Substitutions in a nanobody against a Rhodococcus STAS domain-containing protein

Target, a STAS domain-containing protein from Rhodococcus: MTVSDFTDVRSTAPARRHSIGIESYSPDLTVVRAVGELDMSARADLVNALDGALRGNAVVLLDLSAVDFMYSGAASVIVDAVERSDGRVEVFAPTRPARRVLDAVGASFIGEDPSAR

Starting nanobody binder, numbered sequentially along its chain: QVQLVESGGGLVQPGGSLRLSCAASGFTSNIYMMGWYRQAPGKQRELVARFLIVGLTDYADSVKGRFTISGDNAKNTVYLQMNSLKPEDTAVYYCNAERYSRRGGVTKEDYWGQGTQVTVSS

Every structure described here, and every gain, loss or tie in binding, was computed rather than measured.

Bearing the Thr57Trp/Arg102Gln substitutions, the binder was predicted to bind the target less strongly than its parent, the starting nanobody. In the parent, Thr57 of CDR2 only grazed target Phe92, and Arg102 of CDR3 donated a hydrogen bond to the backbone of target Asn57. The variant could not be placed reliably on the target, so its contacts were unknown. Tryptophan adds much bulk and glutamine gives up charge and reach, but neither could be blamed individually.

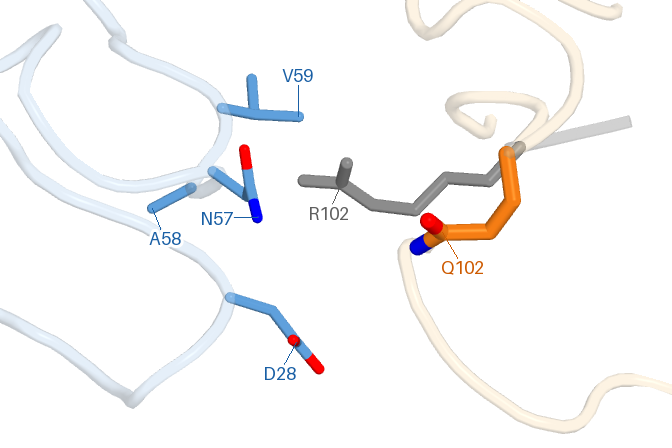
Arg102Gln near target Asp28, Asn57 and Val59, with the old side chain in gray, the new one in orange and target residues in blue. In every panel, a dashed line is a polar contact in that particular model; the text counts only contacts that most of the models share.

The next design carried Leu56Phe alone, and its predicted affinity fell far below the parent's. Leu56, in CDR2, had rested against Asp63 and Phe92 on the target's strands. No dependable binding arrangement emerged with phenylalanine, suggesting that its larger, rigid ring suited this spot less well than leucine.

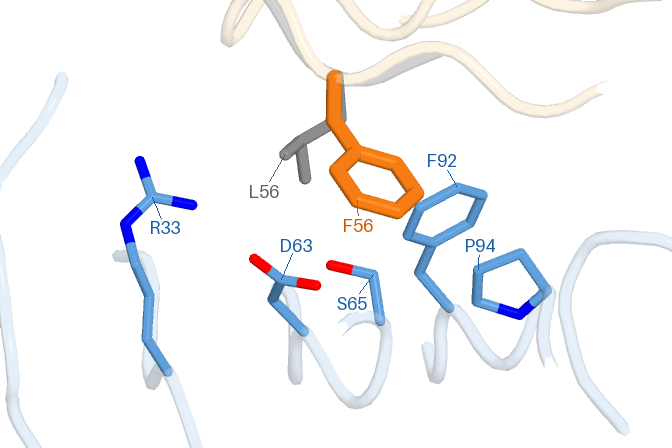
Leu56Phe, with the variant overlaid on the parent's pose, near target Asp63, Ser65 and Phe92.

Asp58Gly amounted to a large downgrade in predicted binding. The binder's Asp58, also in CDR2, had lain against target Phe92 and Pro94 and formed a salt bridge with Arg99 on a target helix. Glycine can supply neither that surface nor the charge, and it makes the backbone more flexible. Any of these could have contributed, as the variant's position on the target was uncertain.

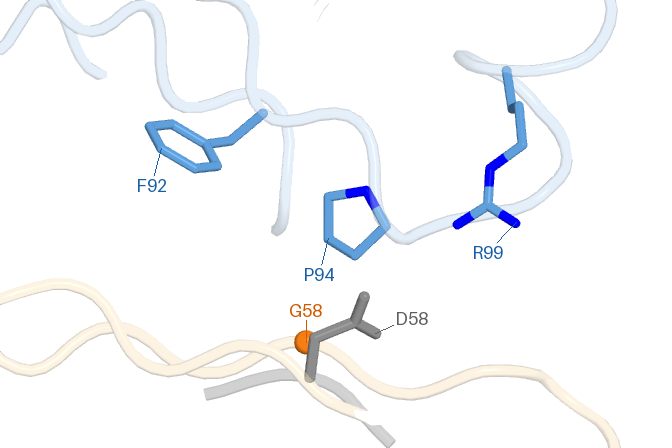
Asp58Gly beside target Phe92, Pro94 and Arg99.

The Val54Leu/Leu56Phe variant was predicted to be a far worse binder than the parent. Val54 of CDR2 had leaned on target Tyr25, and Leu56 on target Asp63 and Phe92. With both enlarged, no trustworthy complex was obtained. Because Leu56Phe had been very costly by itself, this design said little about leucine at position 54.

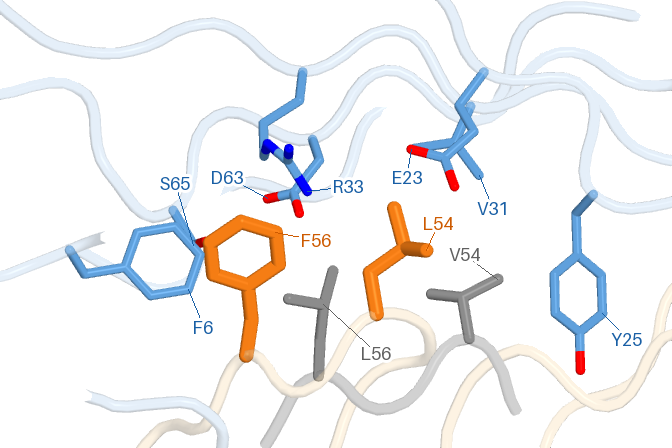
Val54Leu/Leu56Phe near target Tyr25, Val31 and Asp63.

When Arg50Val was introduced into the parent, predicted binding improved. Arg50 of CDR2 had touched target Ile110 and Gly111 and hydrogen-bonded to the Gly111 backbone, but it also held a positive charge close to target Arg99. Valine kept only the Ile110 contact. Elsewhere, binder Tyr32 gained a hydrogen bond and close contact with target Glu90, and framework Leu47 reached target Gly111. Relief of the charge repulsion, together with these new contacts, plausibly outweighed the lost hydrogen bond. This design became the parent.

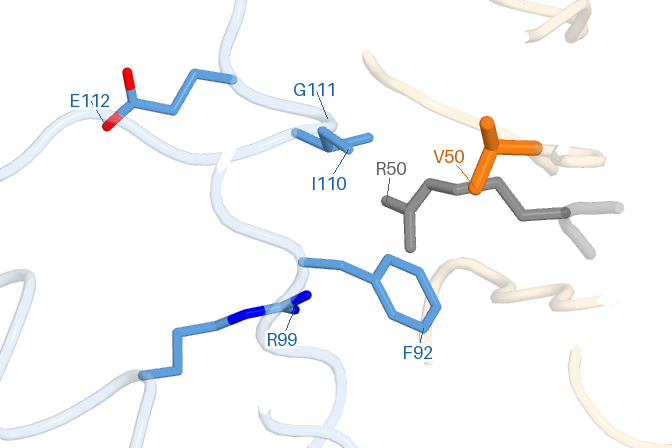
Arg50Val near target Arg99, Ile110 and Gly111.

With the Arg102Leu substitution, the binder was expected to bind much less strongly. In the new parent, Arg102 formed a salt bridge with target Asp28 and lay against target Asn57, both in loops. Leucine cannot pair with a charge, but the variant had no reliable placement, so it was unclear whether the missing salt bridge caused the drop.

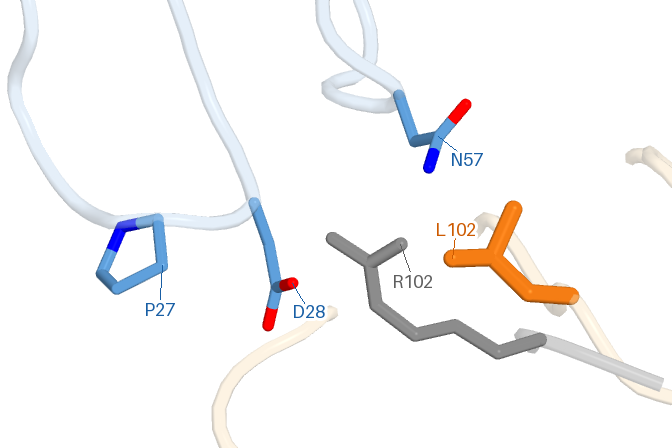
Arg102Leu near target Pro27, Asp28 and Asn57.

Leu56Phe was then made in the parent carrying Val50, and computed affinity decreased sharply. Leucine had still been in contact with target Asp63 and Phe92, and phenylalanine again left the complex poorly defined. The change at position 50 had apparently done nothing to accommodate the ring.

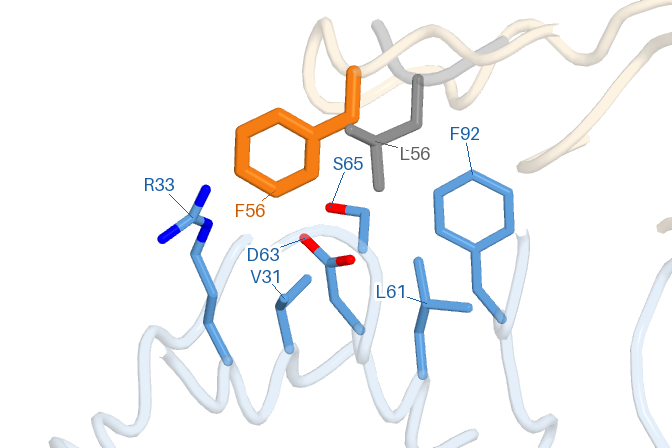
Leu56Phe near target Leu61, Asp63 and Phe92.

Ile53Val/Arg102Leu proved a major step down in modelled binding. Ile53 of CDR2 had engaged target Tyr25 through both close contact and a backbone hydrogen bond, while Arg102 had met target Asp28 and Asn57. The variant's contacts could not be established. Arg102Leu alone had produced a similar result, so the effect of shortening Ile53 remained hidden.

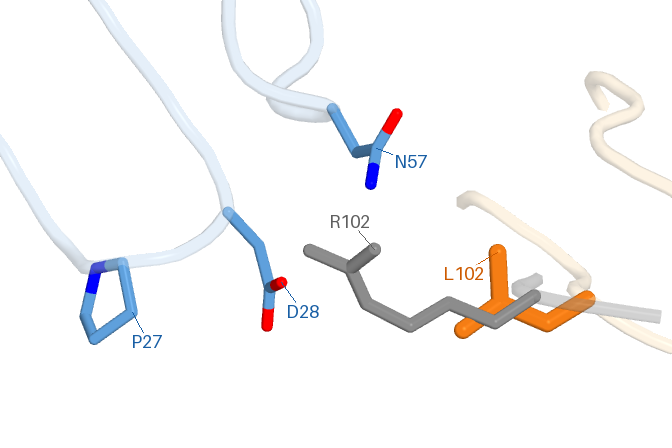
Arg102Leu, with the variant superimposed on the parent's pose, near target Pro27, Asp28 and Asn57.

Against this target, the Met33Ile variant was predicted to bind far more poorly than the parent. Met33 of CDR1 had lain against target Ile110, and the variant yielded no credible binding arrangement. Both residues are hydrophobic, so shape was the likelier issue: methionine is long and pliable, whereas isoleucine branches right beside the backbone.

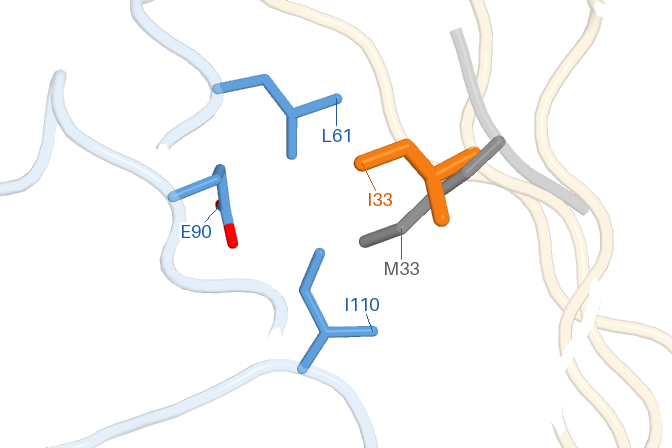
Met33Ile, with the variant placed on the parent's pose, near target Leu61, Glu90 and Ile110.

Introducing Tyr32Leu/Ile53Val strengthened predicted binding. In CDR1, Leu32 gave up the tyrosine's hydrogen bond to target Glu90 but stayed against that residue and added a contact with target Leu29. Val53 retained isoleucine's contact and backbone hydrogen bond with target Tyr25, while binder Val50 lost touch with target Ile110. The new leucine-to-leucine contact offered a plausible explanation, although neither substitution was tested alone. Both were carried forward in the new parent.

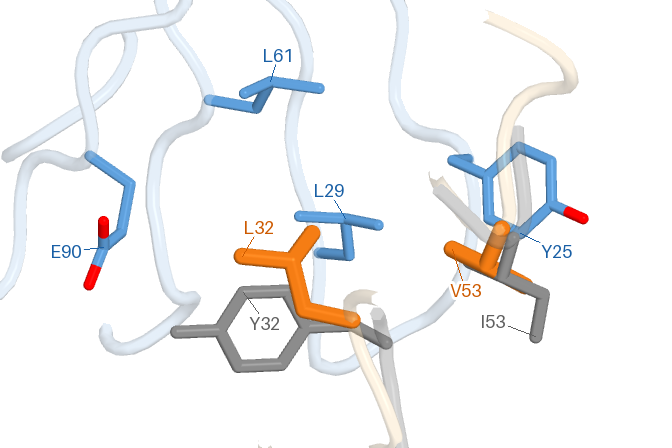
Tyr32Leu/Ile53Val near target Tyr25, Leu29 and Glu90.

Carrying Val53Ser/Leu56Phe, the binder was predicted to hold the target much less strongly. Ser53 kept no lasting contact, losing valine's interactions with target Tyr25. Phe56 did reach target Asp63 and Phe92, as leucine had, but the binder shifted, separating its Val54 from target Leu61 and its Val106 from target Arg88. A small polar serine is probably a poor partner for an aromatic ring, yet Leu56Phe could have accounted for the loss by itself.

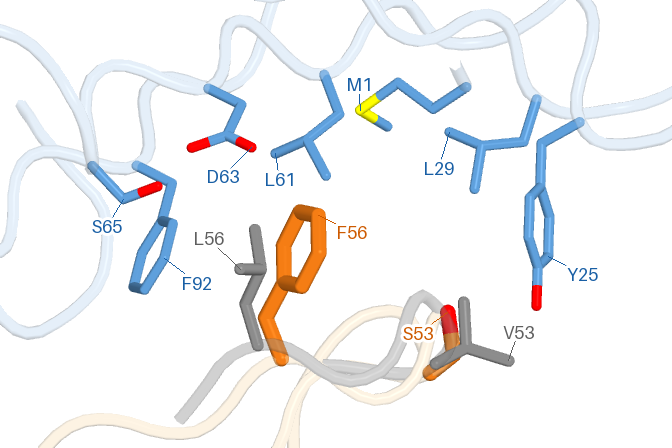
Val53Ser/Leu56Phe near target Tyr25, Asp63 and Phe92.

The Val54Thr variant showed a steep decrease in predicted affinity. Val54 had nestled against target Tyr25 and Leu61, whereas threonine only skimmed Leu61. The binder also moved, and its framework Tyr37 lost contact with target Pro114. Threonine is nearly the shape of valine but has a hydroxyl in place of a methyl group, which suggested that this patch favored a fully nonpolar side chain.

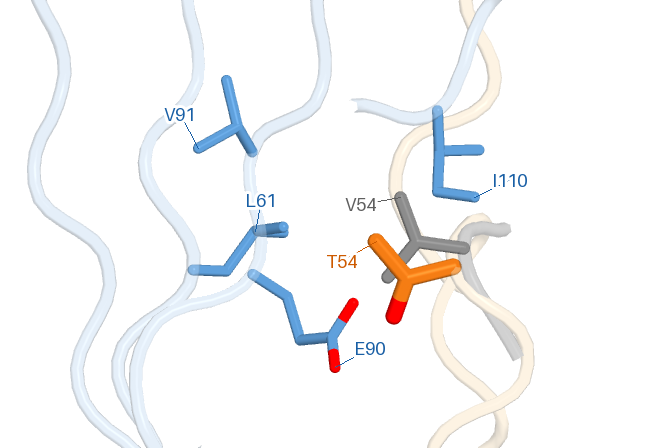
Val54Thr, with the parent overlaid on the variant's pose, near target Leu61, Glu90 and Ile110.

Leu52Met was a downgrade to predicted binding. At this CDR2 position, leucine and methionine both touched target Leu61, Phe92 and Ile110, so the contacts did not explain the difference. Leucine may have filled this hydrophobic patch more snugly, or paid less for being held still than the flexible methionine.

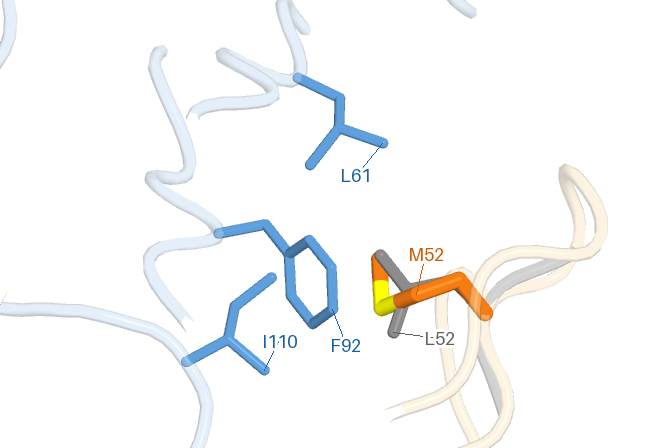
Leu52Met among target Leu61, Phe92 and Ile110.

The Arg102Leu/Arg103Ser variant was predicted to be a better binder than the parent. Arg102 had formed a salt bridge with target Asp28, touched target Asn57 and hydrogen-bonded to its backbone. Leu102 simply rested against Asp28, and neither arginine nor serine at neighboring CDR3 position 103 made a persistent contact. The contacts therefore did not explain the gain, though the salt bridge was evidently dispensable here. Arg102Leu had fared very badly earlier, so its effect presumably depended on context, whether Ser103 or the intervening changes at positions 32 and 53. This design became the parent.

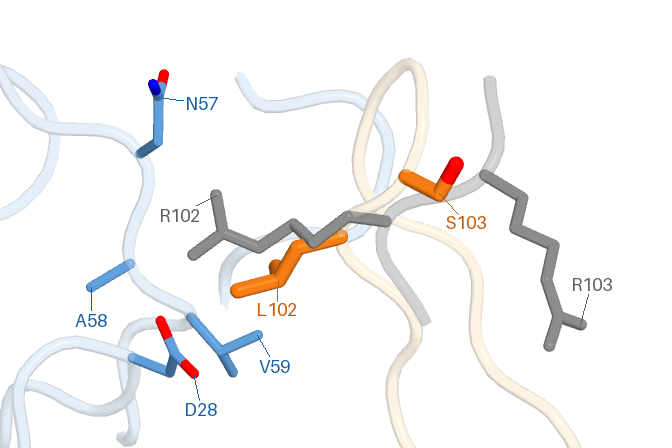
Arg102Leu/Arg103Ser near target Asp28, Asn57 and Val59.

When Glu98Leu/Tyr100Phe was introduced into CDR3, predicted binding was essentially unchanged. Binder Glu98 had sat near the like-charged target Glu90, and leucine removed that charge while only brushing target Glu90 and Arg117. Phe100 preserved tyrosine's contacts with target Asp28 and Val59. Binder Val106 also reached target Gly87, and binder Lys108 hydrogen-bonded to that glycine's backbone. These apparent advantages brought no net benefit, and the parent was retained.

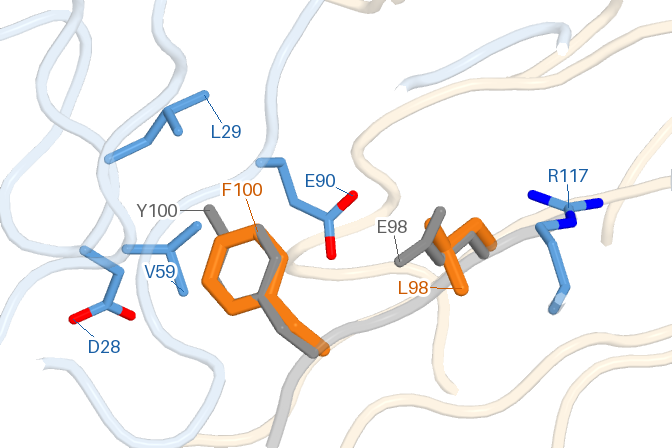
Glu98Leu/Tyr100Phe near target Asp28, Val59, Glu90 and Arg117.

Bearing Tyr100Phe/Glu109Tyr, the binder was predicted to bind with about the same strength as the parent. Phe100 again lay against target Asp28 and Val59, and binder Val106 and Lys108 made the same new contacts with target Gly87. CDR3 position 109 had no consistent target contact as either glutamate or tyrosine. Together, the two Tyr100Phe designs suggested that the tyrosine hydroxyl mattered little. The parent was kept.

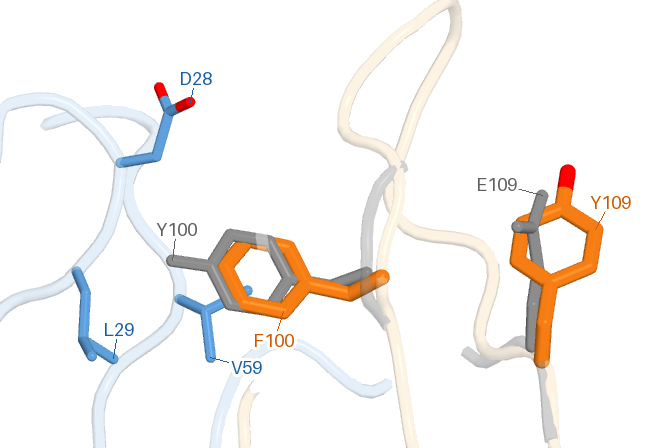
Tyr100Phe/Glu109Tyr near target Asp28, Leu29 and Val59.

The best design overall thus carried Tyr32Leu/Arg50Val/Ile53Val/Arg102Leu/Arg103Ser. It was predicted to bind far better than the starting nanobody, and its interface was modelled with confidence.

Its sequence: QVQLVESGGGLVQPGGSLRLSCAASGFTSNILMMGWYRQAPGKQRELVAVFLVVGLTDYADSVKGRFTISGDNAKNTVYLQMNSLKPEDTAVYYCNAERYSLSGGVTKEDYWGQGTQVTVSS

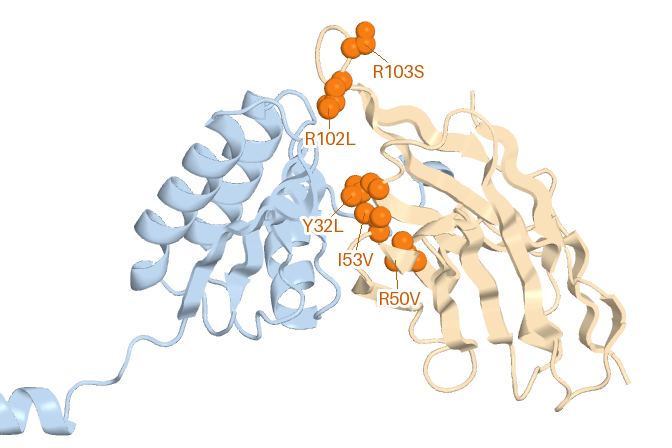
The whole final complex, with the target in pale blue, the binder in pale orange and side chains that differ from the start as orange spheres.

The predictions favored a binder that covered the target's strand residues Tyr25, Leu29, Leu61 and Phe92, and loop residue Ile110, with nonpolar side chains of closely matched shape. CDR2 carried much of this interface through Leu52, Val54 and Leu56, with valine or isoleucine at position 53 touching target Tyr25 and holding it by a backbone hydrogen bond. CDR1 contributed a flexible Met33 against target Ile110 and Leu32 against target Leu29. An aromatic ring at binder position 100, either tyrosine or phenylalanine, suited target Asp28 and Val59.

Around this core, the predictions favored complementary charges near target Arg99: aspartate at binder position 58 and an uncharged valine at position 50. Salt bridges from binder Asp61 to target Arg96 and from binder Lys108 to target Glu90 were present in the final model, as were framework contacts from Tyr37, Leu47 and Trp112, but none of these positions was varied.

The binder changes to avoid, on these predictions, were phenylalanine at 56, a polar threonine at 54, glycine at 58, isoleucine at 33, methionine at 52 and a return to arginine at 50. Leucine at 102 was favored only alongside Ser103 in a binder already carrying Leu32 and Val53, so that pair is best kept together.